# A helical minibinder against a glyoxalase-family protein

A valine on one of the target's strands offers a small hydrophobic surface between a helix and neighbouring loops. The target is a glyoxalase/fosfomycin resistance/dioxygenase domain-containing protein from Eubacteriales, and its partner is a 63-residue minibinder. Nothing here rests on a binding measurement: every structure and outcome is a prediction.

Target sequence: MKKPVFTGLSHVCIFVDDVMEAFQYYERILGAVPNQHIPHWKNKGFFQAGGFIKEAEEGDVSIGFMDVPGTKFTIELMCYHNPKGRQEPVIFKANDISGARHVALKVINIEEAFEYIKAQPDVTLINTTEDYQVYQISKTLPSDFYYFDEAKEKDAQGKQKAADILGNTKYFYFIDKYGLQWEFEQGHTDIGD

Starting binder: MSRKEELRRRYLELKREYKALDRLLRRMIKSGKGTEREYEIVIRMLDRVSKEMLKAYIEYLKA

Each trial mutates the parent, meaning the best binder so far, and is compared with it.

## The strand and the binder's second helix

What does M53T, in the binder's second helix, do?

It scores above the starting design and becomes the parent. With methionine the binder has no reliable placement, whereas T53 rests against target V33. A short, branched side chain may let the helix sit closer to the strand.

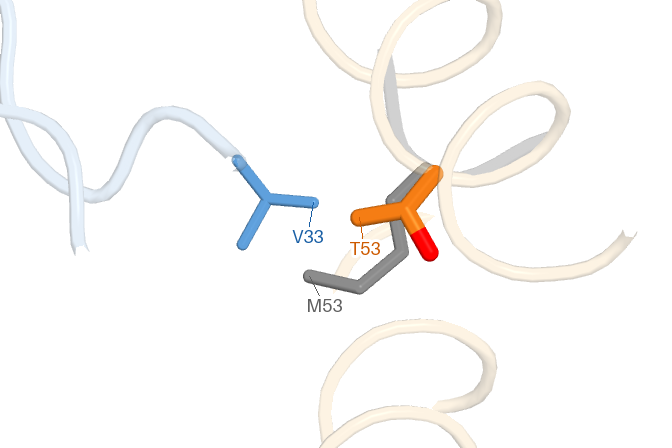
M53T beside target V33, with the old side chain gray, the new one orange and the target blue. Throughout, dashed lines are the polar contacts of just the one model drawn; the text goes by what most predictions agree on, which may be fewer bonds.

How does the binder fare with I29E in its first helix and K51E, Y57H and L61Q in its second?

It scores far below the parent and loses its defined pose. In the parent, I29 touches target I108, K51 meets target E27, Y57 lies against target F23, P34, Q36 and H37, and L61 covers target M20 and H37. Making hydrophobic contacts polar, or bringing an acid near E27, could be costly, but no single mutation can be blamed.

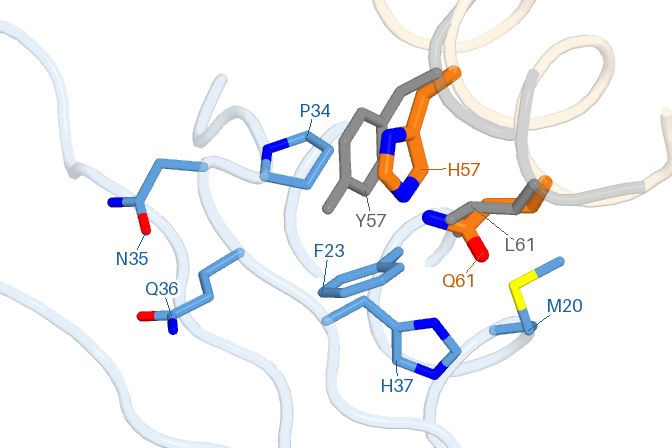
Y57H and L61Q laid onto the parent's pose, with target M20, F23, P34, N35, Q36 and H37.

What follows from K15Q, R26K, I43W and S50D, spread over both helices?

The predicted effect is negative, and the binder docks differently. S50 hydrogen-bonds to target E27 in the parent, while D50 bonds to target H37 and touches P39. Binder positions 26 and 43 leave target G70 and I108 for H40, and position 15 drifts from near target D67 toward Q24. Repulsion between D50 and E27 may contribute to the move.

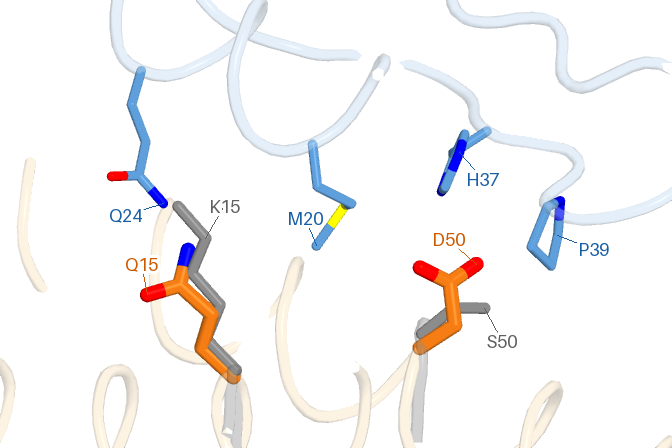
S50D and K15Q, with the parent laid onto the new pose, beside target M20, Q24, H37 and P39.

What happens with L61K alone, near the end of the second helix?

The variant falls far below the parent, with no dependable pose. Leucine's packing against target M20 and H37 apparently helps anchor this end, and a flexible, charged lysine seems a poor substitute.

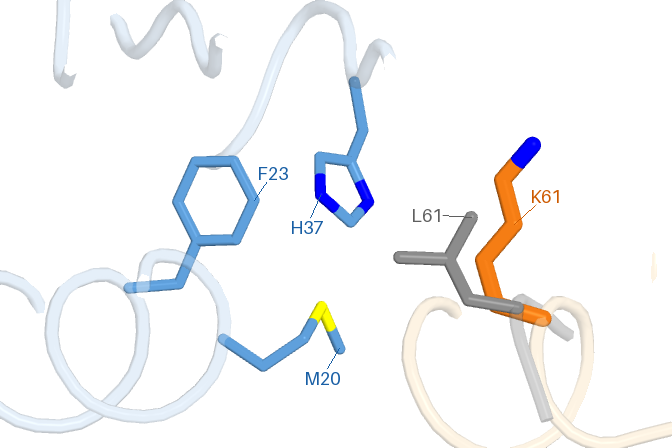
L61K with target M20, F23 and H37.

## The loops and the edge of the target helix

How does Y18W, in the first helix, compare?

It scores far above the parent and is carried forward. Tyrosine hydrogen-bonds to the backbone of target G31 and contacts V33 and P69. Tryptophan gives up that bond but spreads across target V33, D67 and P69, which suggests that a broad ring is worth more here than the hydroxyl.

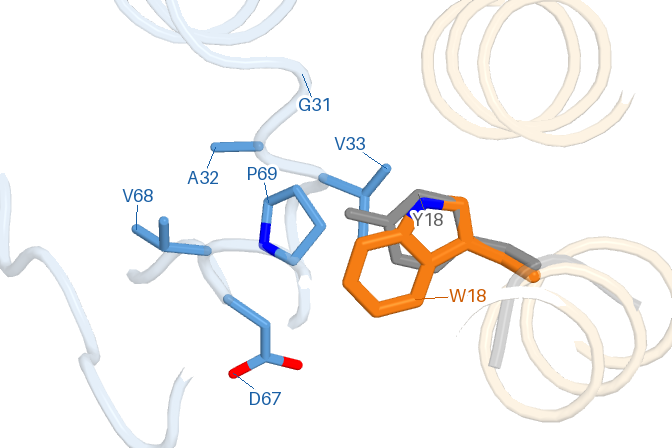
Y18W with target G31, A32, V33, D67, V68 and P69.

What comes of S50A, in the second helix?

It scores about level with the parent, so serine stays. The hydrogen bond from S50 to target E27 disappears, as does the one from binder K51's backbone, and alanine only grazes target E27, G31 and V33. These bonds seem to add little, perhaps because water can replace them.

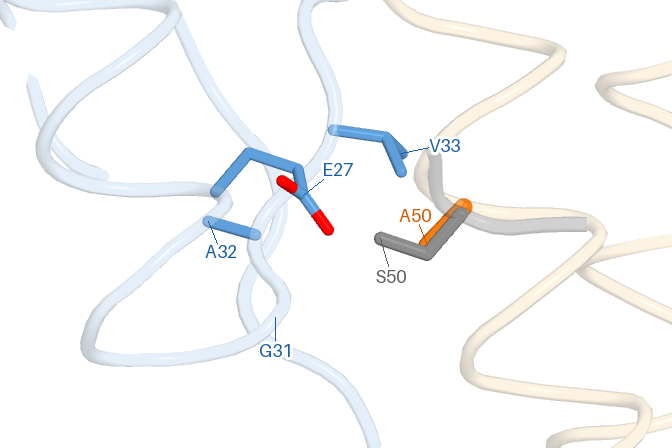
S50A with target E27, G31, A32 and V33.

Where do D22G, D47E, S50T and K62M leave the design?

They leave it far below the parent, without a settled pose. The parent's D22, in the first helix, rests on target P69 and hydrogen-bonds to the backbone of G70. In the second helix, D47 lies near the like-charged target E27, S50 bonds to it, and K62 touches target M20. Glycine may loosen the first helix, and the longer acid may increase repulsion, though neither is tested separately.

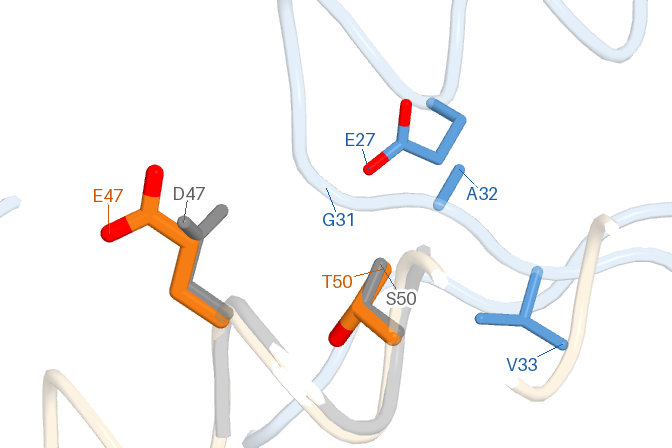
S50T and D47E with target E27, G31, A32 and V33.

## Along the target helix

What is the effect of K62I, near the binder's C-terminus?

The prediction hardly changes, and the parent is kept. Lysine leans on target M20, while isoleucine only brushes it, so this contact appears to be peripheral.

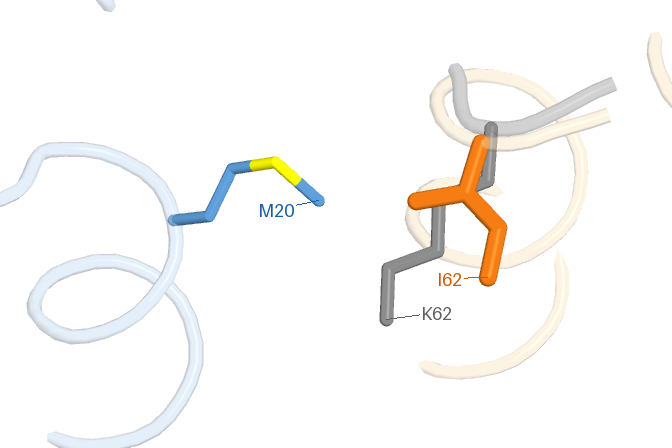
K62I with target M20.

And I58W, one turn back along the helix?

The predicted effect is strongly negative. Isoleucine contacts target M20, and tryptophan reaches both M20 and Q24. The contacts alone do not explain the loss, although the ring may be too bulky for the gap between the helices.

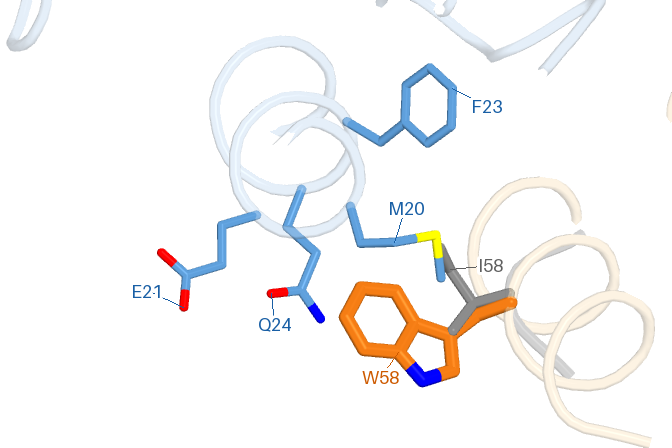
I58W with target M20, E21, F23 and Q24.

How does the second helix take S50R?

This variant scores far below the parent. Arginine forms no salt bridge with serine's partner, target E27, and lies over target G31, V33 and P69 instead. Binder K15 loses target V33 and its salt bridge to D67, which pairs with binder K19, and binder K51 loses its backbone bond to E27. Since alanine is tolerated here, crowding by the long side chain is a plausible cause.

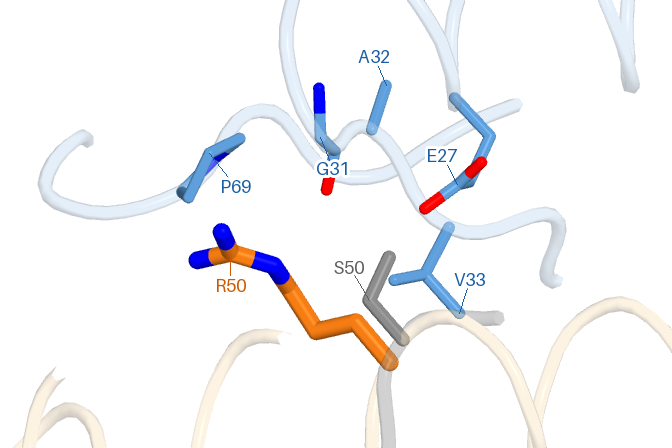
S50R with target E27, G31, A32, V33 and P69.

## Polar contacts on the strands

What does Y11F, in the first helix, change?

It puts the design below the parent. Tyrosine hydrogen-bonds to the backbone of target P34, whereas phenylalanine, lacking the hydroxyl, scarcely reaches that residue. Binder K15 picks up a bond to the same backbone, apparently without making up the difference.

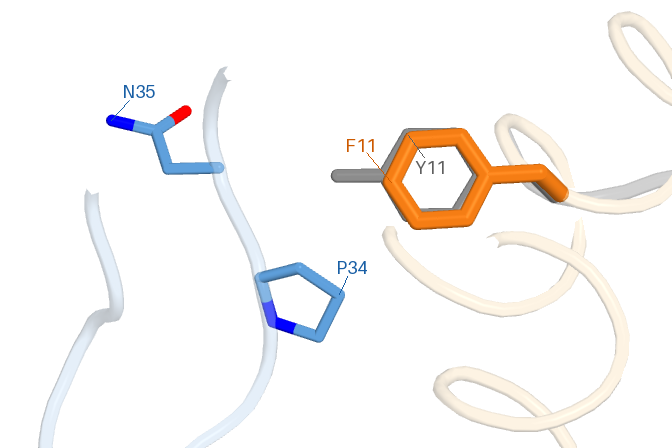
Y11F with target P34 and N35.

What about K15E, one turn further along?

Its predicted effect is large and negative. Lysine lies against target V33 and forms a salt bridge with D67. Glutamate loses both interactions and sets a negative charge beside that aspartate, so repulsion probably adds to the loss.

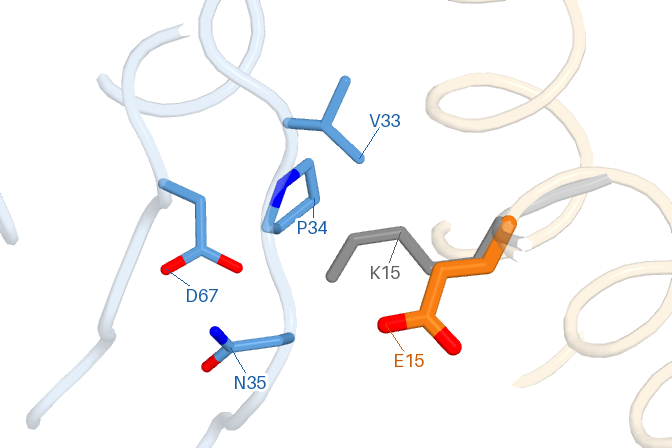
K15E with target V33, P34, N35 and D67.

## The hydrophobic face and its margins

What results from R26F in the first helix with S50A, L54V and Y57F in the second?

The combination scores above the parent, and all four are carried forward. F26 keeps the contact with target G70, A50 rests on target E27, and V54 retains leucine's partners, target F23, Q24, E27 and P34. F57 still covers target F23, P34, Q36 and H37, without tyrosine's bonds to the backbone of the last two. Binder K51 trades its backbone bond to E27 for packing, and binder I58 shifts from target M20 to Q24. A less polar face may fit more snugly, but the credit cannot be divided, and S50A alone is neutral in its earlier trial.

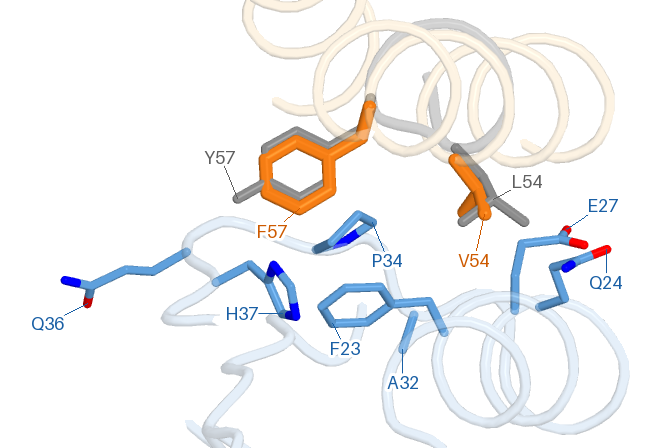
Y57F and L54V with target F23, Q24, E27, A32, P34, Q36 and H37.

How do K15Y, F26L, A50V and K51M work out together?

The predicted effect is sharply negative. Y15 keeps target V33 but exchanges the salt bridge to D67 for a hydrogen bond, and M51 loses lysine's salt bridge to target E27. L26 only skims target G70, V50 moves from target E27 to G31 and V33, and binder V54 loses target F23 and Q24. Lost charge pairs and added bulk at position 50 are both possible causes.

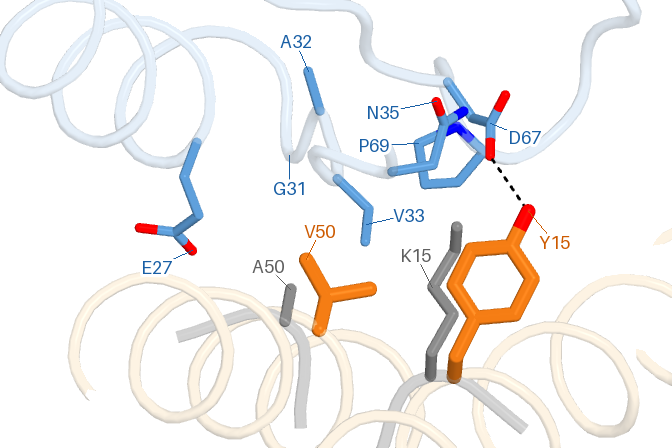
K15Y and A50V with target E27, G31, A32, V33, N35, D67 and P69.

What does E40D, early in the second helix, do?

It scores much the same as the parent and is not adopted. Neither acid makes lasting contact with the target, which probably explains the indifference.

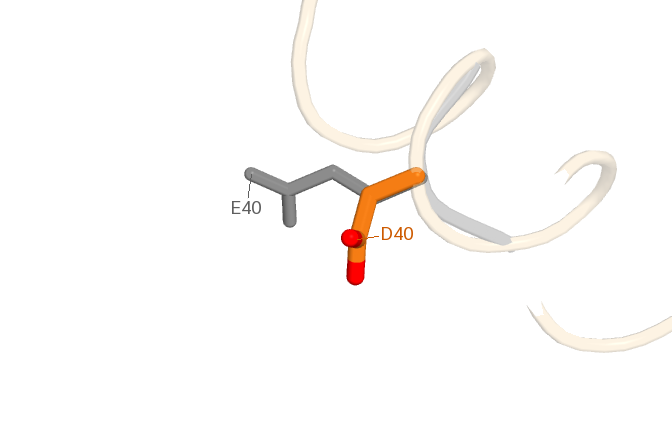
E40D, with no target residue near enough to draw.

## The whole interface

The best design carries Y18W, R26F, S50A, M53T, L54V and Y57F. It scores far above the start, and its interface is predicted with confidence.

Final binder: MSRKEELRRRYLELKREWKALDRLLFRMIKSGKGTEREYEIVIRMLDRVAKETVKAFIEYLKA

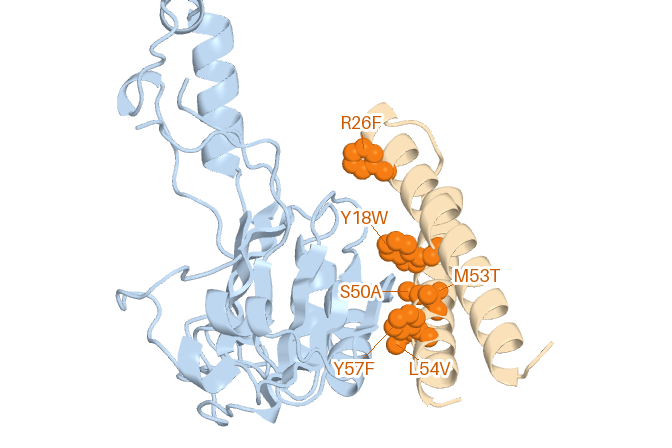
The final complex, with the target pale blue, the binder pale orange and side chains that differ from the start as orange spheres.

On the binder's first helix, the predictions favor tryptophan at 18 over target V33, D67 and P69, a positive charge at 15 beside target D67, and a tyrosine hydroxyl at 11 for the backbone of target P34. Binder D22, F26 and I29 meet the target's loops, though their separate contributions are untested.

On the second helix, they favor compact threonine at 53 against target V33, a small residue at 50, and leucine at 61 against target M20 and H37. The best design also has hydrophobic V54 and F57 around target F23 and P34, and K51 paired with target E27. Binder positions 40 and 62 tolerate the mutations tried. The predictions argue against an acid at 15, arginine at 50, tryptophan at 58 and lysine at 61.